# Reshaping a minibinder against a Nitrospinota protein

The target was a low-complexity protein from unclassified Nitrospinota, or possibly one domain of it.

Target sequence: MIRKMKVDNTAKILRQIEDKVKLNLIDINFSGLDLRGYDFKGMTLAKCNFHNASLAGVDMSGAFLAESNLSGAKLMGTKFRNAILNKANMSHADLTGADMSGASLQETDLSHSNLMKAALGNANLKLAKLVEANLKEASLSMANLQEANLQKADLGLALLIGTNFIKANLSHANLQGATYTRAQFNGANLTGIKGYYI

Starting design: ETEKQKELKDAKKTLQRLIDDDDDDDDDDDDDDDDEEKLEDATEKVNKISVDVDKANDEIIKVRFLLAEADQKLN

Folding the sequences together gives this model.
Amino acid sequence: MIRKMKVDNTAKILRQIEDKVKLNLIDINFSGLDLRGYDFKGMTLAKCNFHNASLAGVDMSGAFLAESNLSGAKLMGTKFRNAILNKANMSHADLTGADMSGASLQETDLSHSNLMKAALGNANLKLAKLVEANLKEASLSMANLQEANLQKADLGLALLIGTNFIKANLSHANLQGATYTRAQFNGANLTGIKGYYI
Amino acid sequence: ETEKQKELKDAKKTLQRLIDDDDDDDDDDDDDDDDEEKLEDATEKVNKISVDVDKANDEIIKVRFLLAEADQKLN
Repeated sequence: MIRKMKVDNTAKILRQIEDKVKLNLIDINFSGLDLRGYDFKGMTLAKCNFHNASLAGVDMSGAFLAESNLSGAKLMGTKFRNAILNKANMSHADLTGADMSGASLQETDLSHSNLMKAALGNANLKLAKLVEANLKEASLSMANLQEANLQKADLGLALLIGTNFIKANLSHANLQGATYTRAQFNGANLTGIKGYYI
Repeated sequence: ETEKQKELKDAKKTLQRLIDDDDDDDDDDDDDDDDEEKLEDATEKVNKISVDVDKANDEIIKVRFLLAEADQKLN
């Protein structure tokens, strides 16, 4: 007998989450849903679709979200502490005030996202795409942005203490008012950067 | 793997302490070369351990995908 549980069984899956059943999920479609009130902490959510979902304030700490689609999602204040988001699509998401401390975000697409006041301390953003991201007042202290693309990103007033920008693309980025004590810029593209003083 | 993450956390704490101490140094200290060497060593240690953490995480991610696919087939 072929297993029939597919992405269309989302209502049953959500009831199982309410009942604290731990599931290892892959390829589940949560797009457009209001998911506030669900606890996703520590869950496996591989390649899940959260496109345009409402997740503000949801606890996704420690979740495995690799290759998931969170594009356009409402993620204000969402907790991603130590989550694995490698190769996820978070483009155009609203991550205002999100806690992504210690998260793994390698090759994650955060282009055009709003990360104002987000906590990204110690996060691994190696090779991430942050094109035109709003990082105003974000904390990226001790984060790894090696080879990341931050073209036209706004890092105004950000905390960048010890942040690794080696070989990053910071062309036309804004660093006005940022604190970048001991940040590494070796090999970075600084064309047209604002607010960076040698 | 978890041990590598601890090593990275400890190395970053050491680097942060060295950064904080550099802000508190009096400006007449001729040991600036020694302090800069300590900062460079701590920075390189963080960078080196980060590579090891990346490799360990890659293996964990492969295992996590395999487990999720297996569970889907059993359901």

This 75-residue minibinder laid two helices against the target. On helix 1, K12 and L15 met target M142, while I19 rested against target I161 and R182. Helix 2 began beside that arginine, crossed a polar stretch containing target Q184 and N124, set I61, R64 and F65 around target F64, and ended near target N24 and I26.

All structures, and all verdicts on binding, were computed rather than measured. Each step mutated the working design, meaning the best so far, and was compared with it.

## 1. L39->I

L39->I tightened the binder's predicted hold on the target. Both side chains, early in helix 2, lay against target R182, so the contacts did not explain the gain. Isoleucine's branching may have fitted the arginine's hydrocarbon stem better. The mutation was kept.

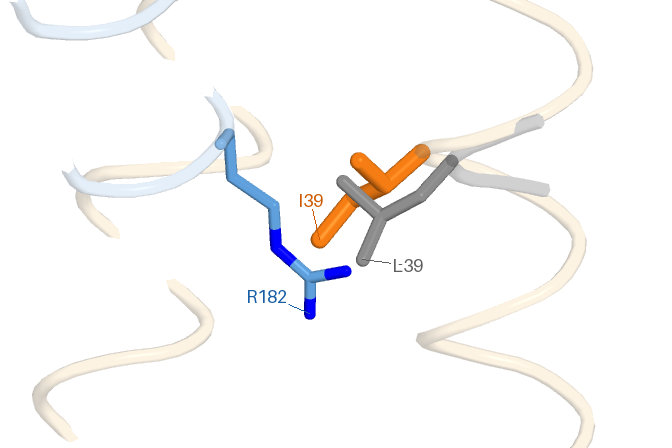
L39->I beside target R182, with the old side chain gray, the new one orange and the target blue. Here and below, any dashes link polar atoms that lie close in one sampled model; some don't hold up in repeat predictions, and the text doesn't count them.

## 2. D23->E

The D23->E variant looked neither better nor worse in predicted binding. On helix 1, aspartate had no lasting partner, and the longer glutamate only grazed target T181, apparently too lightly to matter. D23 stayed.

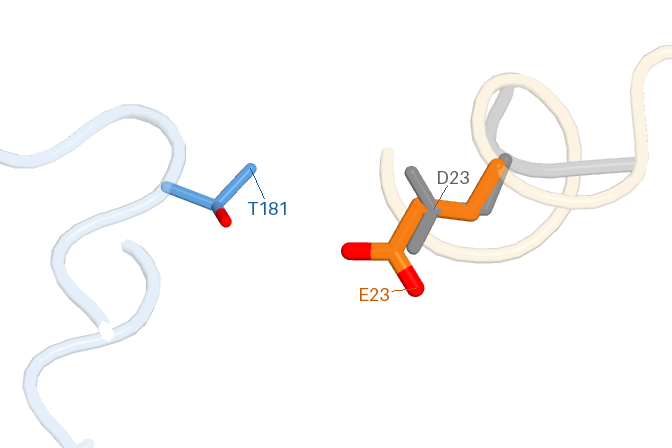
D23->E with target T181.

## 3. D54->V/D71->V

With D54->V/D71->V, the binder was predicted to bind far less tightly. D54 had hydrogen-bonded to target N124 and formed a salt bridge with K126, whereas valine leaned on target Q106. Farther along helix 2, V71 still touched target N24 but lost the hydrogen bond.

Stripping polar partners from these target residues probably did the damage, despite a new hydrogen bond from binder N47 to target N164. Both mutations were dropped.

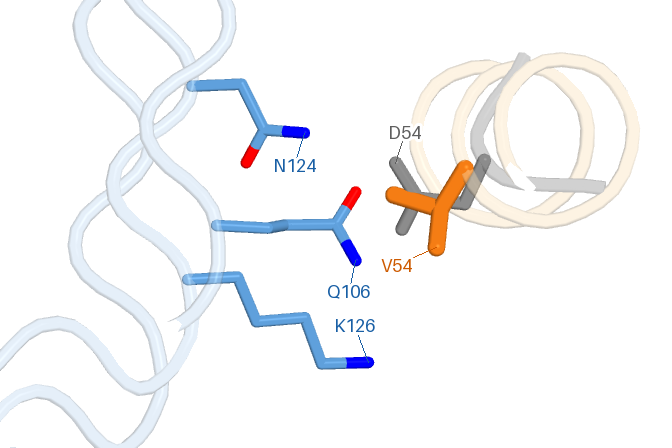
D54->V with target Q106, N124 and K126.

## 4. Q16->S/R64->Y

For Q16->S/R64->Y, the direction of predicted binding was downward. Serine gave up Q16's faint contacts from helix 1 to target M142 and I161. On helix 2, tyrosine stayed against target F64 but lacked arginine's hydrogen bond to target T44. That loss was a plausible cause, although the mutations were not separated. Neither was kept.

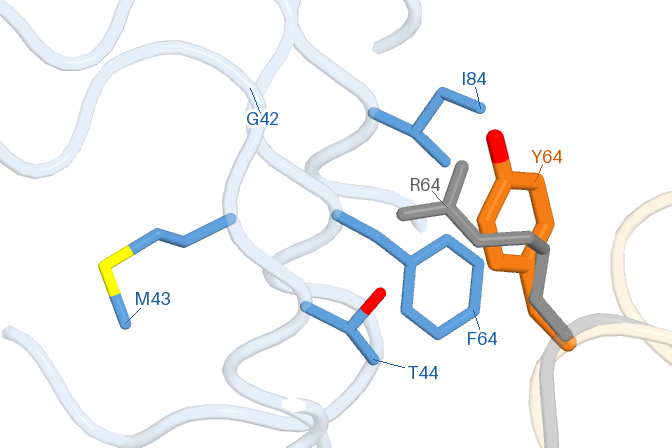
R64->Y with target residues including T44, F64 and I84.

## 5. D22->E/S50->Q

When it came to D22->E/S50->Q, modelled binding got better. Glutamate preserved the salt bridge from helix 1 to target R182. On helix 2, glutamine reached target N144, where serine had made no stable contact, and binder N47 gained a hydrogen bond to target N164. Extra reach at either position may have helped. Both mutations entered the working design.

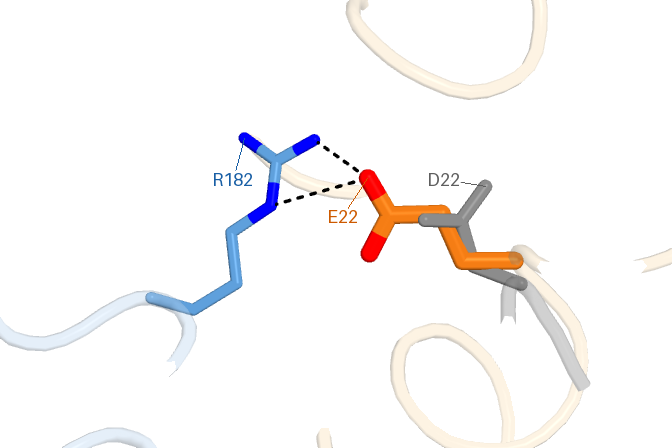
D22->E with target R182.

## 6. L15->W/E22->D

L15->W/E22->D left the predicted hold looser. Leucine had touched target M142, and tryptophan spread onto I161, G162 and R182 as well. Position 22 retained its salt bridge.

Binder K12 gained contacts with target N122 and M142, but binder Q16 lost its packing against M142, as did I19 against I161. The bulky ring may have displaced its helix 1 neighbours, or the shorter acid may have paired less well. The variant was discarded.

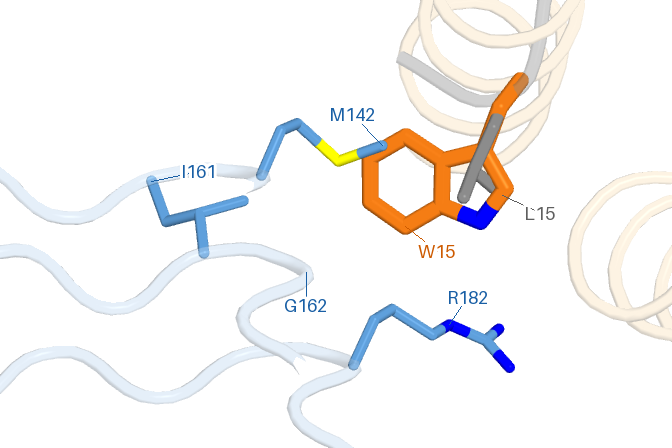
L15->W with target M142, I161, G162 and R182.

## 7. I19->H/I61->Q

The I19->H/I61->Q variant looked like a far worse binder in the prediction. I19 had rested on target I161 and R182, and I61 on target F64, I84 and N86. The variant could not be placed reliably, so its contacts were unknown. Putting polar groups at a hydrophobic contact on each helix probably undermined the fit. Both isoleucines stayed.

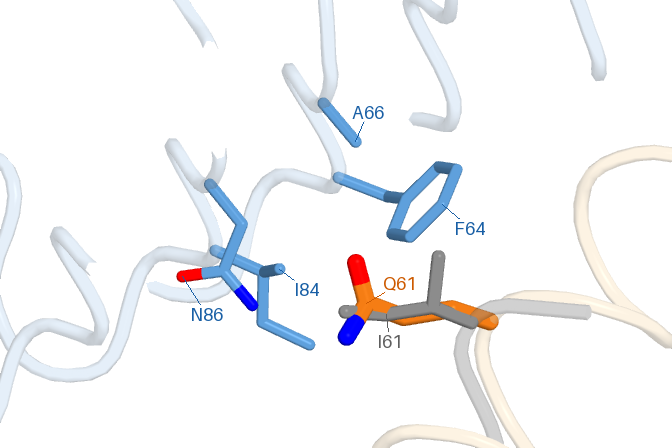
I61->Q with target F64, A66, I84 and N86.

## 8. D54->N/N57->M

With D54->N/N57->M, the binder was expected to bind more tightly. In the middle of helix 2, N54 kept the hydrogen bond to target N124 while giving up the salt bridge to K126. Methionine replaced an unengaged asparagine and settled against target I84, plausibly extending the hydrophobic contact beside binder I61. Their separate contributions were unknown, and both were carried forward.

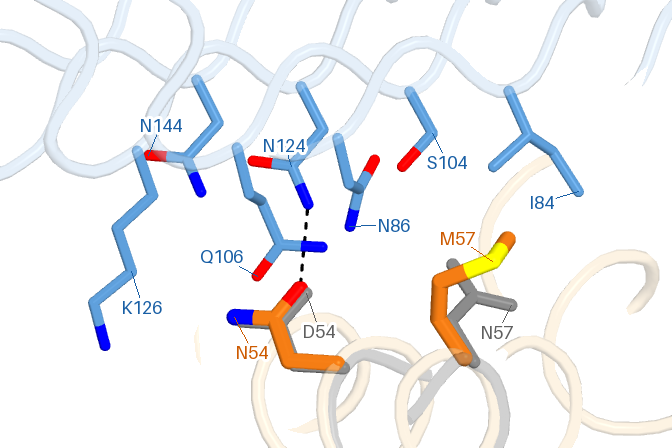
D54->N/N57->M with target residues including I84, N124 and K126.

## 9. I61->V

For I61->V, predicted binding moved in neither direction. The smaller valine held on to target F64 but lost I84 and N86, while binder M57 picked up target S104. Remaining hydrophobic may have been enough here. The working design retained I61.

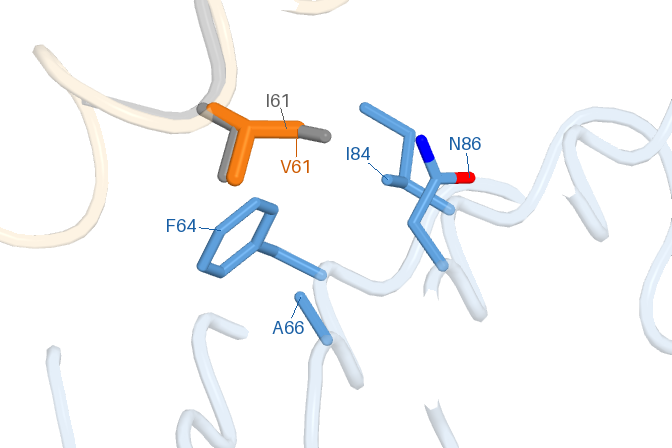
I61->V with target F64, A66, I84 and N86.

## 10. D24->A/E36->S

As for D24->A/E36->S, computed binding stayed about where it was. Loop position 24 engaged nothing in either form. On helix 2, serine replaced the salt bridge to target R182 with a hydrogen bond, suggesting that a neutral polar partner could serve. Neither mutation was adopted.

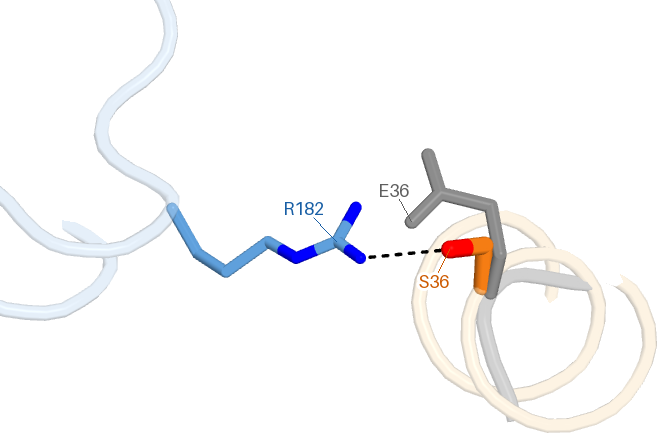
E36->S with target R182.

## 11. R64->W

R64->W left the modelled grip far looser. Tryptophan lay against target T44 and F64, but the hydrogen bond to T44 disappeared, as it had with tyrosine. This single mutation suggested that the site preferred a slender, flexible hydrogen-bond donor to a rigid ring. R64 was retained.

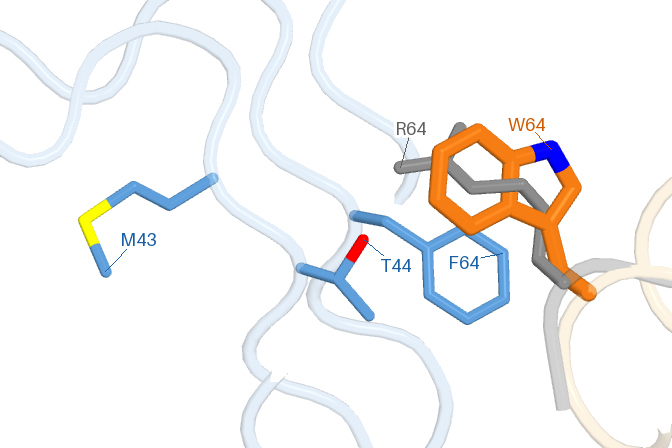
R64->W with target M43, T44 and F64.

## 12. Q16->A

The Q16->A variant looked about equal to the working design in predicted affinity. Glutamine had rested against target M142, which alanine merely brushed, so that contact seemed to contribute little. The mutation was not taken up.

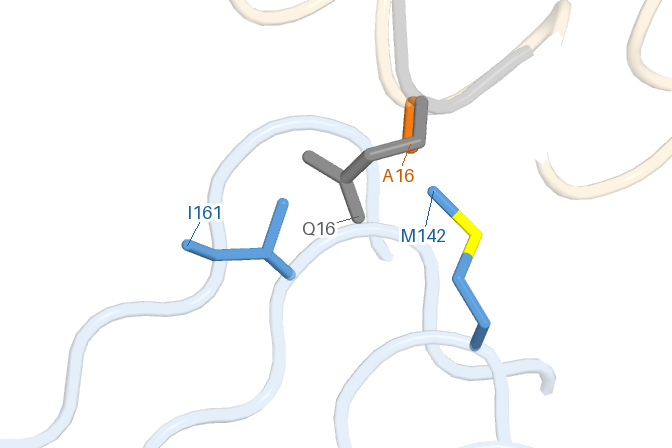
Q16->A with target M142 and I161.

## 13. D23->E/A56->I

With D23->E/A56->I, the binder was predicted to bind about as tightly. Neither position, on helices 1 and 2 respectively, engaged the target steadily before or after, so the added hydrophobic bulk found no partner there. Both mutations were set aside.

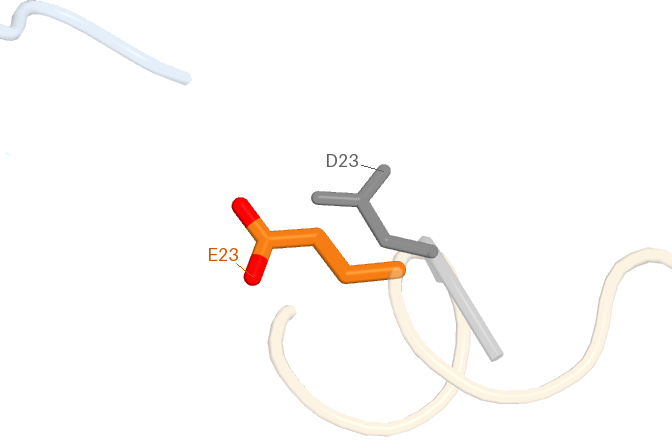
D23->E, with no target residue near enough to draw.

## 14. I39->L/Q50->R

I39->L/Q50->R sent predicted binding downward. Leucine still lay against target R182. Arginine maintained contact with target N144 and added a hydrogen bond to the backbone of M142, against which binder K12 gained packing and Q16 lost it. Undoing step 1 could have explained the decline, so arginine could not be blamed on its own. I39 and Q50 stayed.

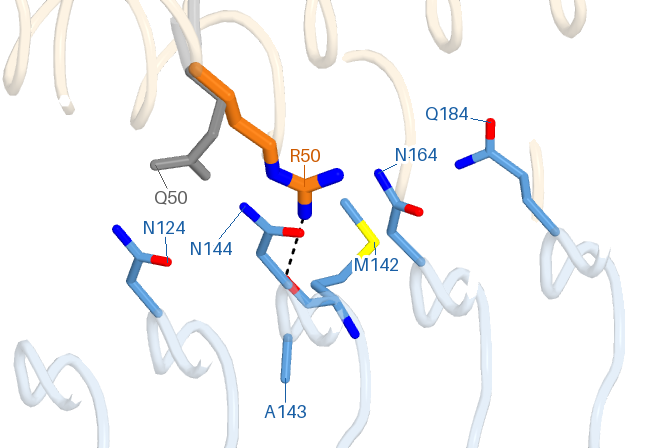
Q50->R with target residues including M142 and N144.

## 15. Q16->A/D27->E

In the case of Q16->A/D27->E, expected binding held roughly level. Alanine again only skimmed target M142, and neither acid at loop position 27 found a lasting partner. The working design was unchanged.

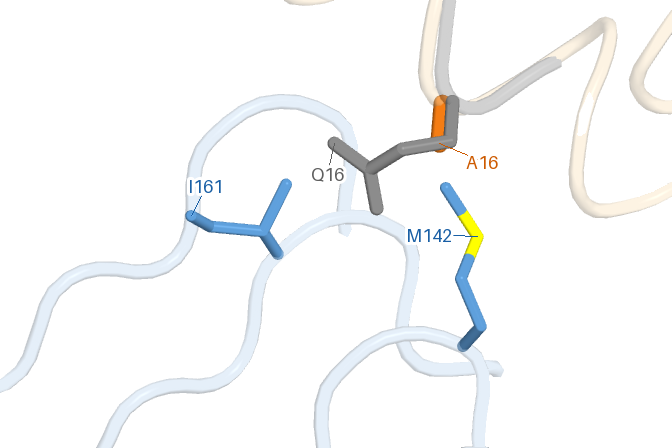
Q16->A beside target M142 and I161.

## 16. E44->A

E44->A left the predicted hold much as it was. Neither side chain at this helix 2 position engaged the target. Binder M57 touched target S104, as in several other neutral variants, again without evident benefit. E44 remained.

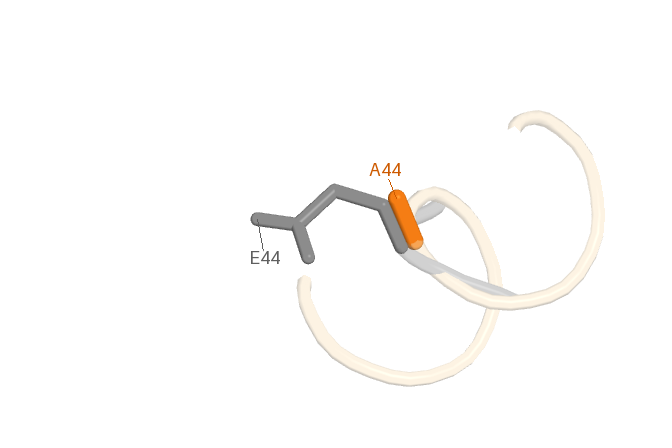
E44->A, with no target residue close enough to show.

## The final design

The best design came from step 8, carried D22->E/L39->I/S50->Q/D54->N/N57->M, and had a confidently modelled interface. It was predicted to bind far better than the start.

Final sequence: ETEKQKELKDAKKTLQRLIDDEDDDDDDDDDDDDDEEKIEDATEKVNKIQVDVNKAMDEIIKVRFLLAEADQKLN

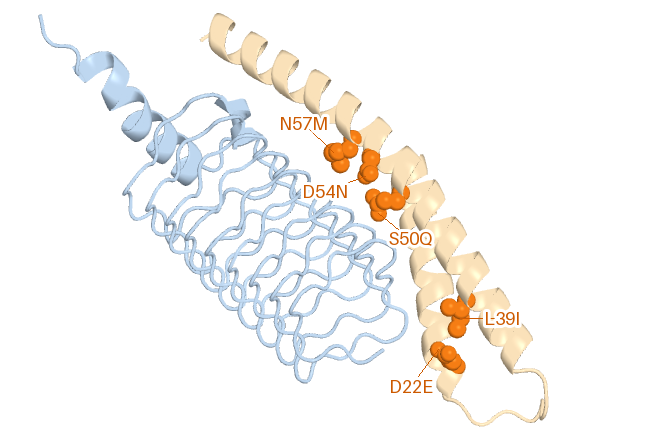
The final complex, with the target pale blue, the binder pale orange and side chains differing from the start as orange spheres.

## What this target wanted

Around target F64 and I84, the predictions favored hydrophobic binder side chains: methionine at 57, isoleucine or valine at 61, and alongside them F65, which was never varied. They also favored R64, with its hydrogen bond to target T44.

Across the polar middle, they favored binder amides: N47 facing target N164 and Q184, Q50 facing N144, and N54 facing N124. Near the end of helix 2, D71 supplied a hydrogen bond to target N24.

Around target R182, the favored arrangement combined packing from binder I19 and I39 with salt bridges from E22 and E36, although serine was tolerated at 36. Binder K12 and L15 held nearby target M142. Of the retained mutations, only L39->I was tested alone.

The predictions argued against aromatic rings at binder position 64 and, from paired mutations only, against valines at 54 and 71, polar residues at 19 and 61, and tryptophan at 15. Mutations at 23, 24, 27, 44 and 56, largely out of contact with the target, offered no predicted gain.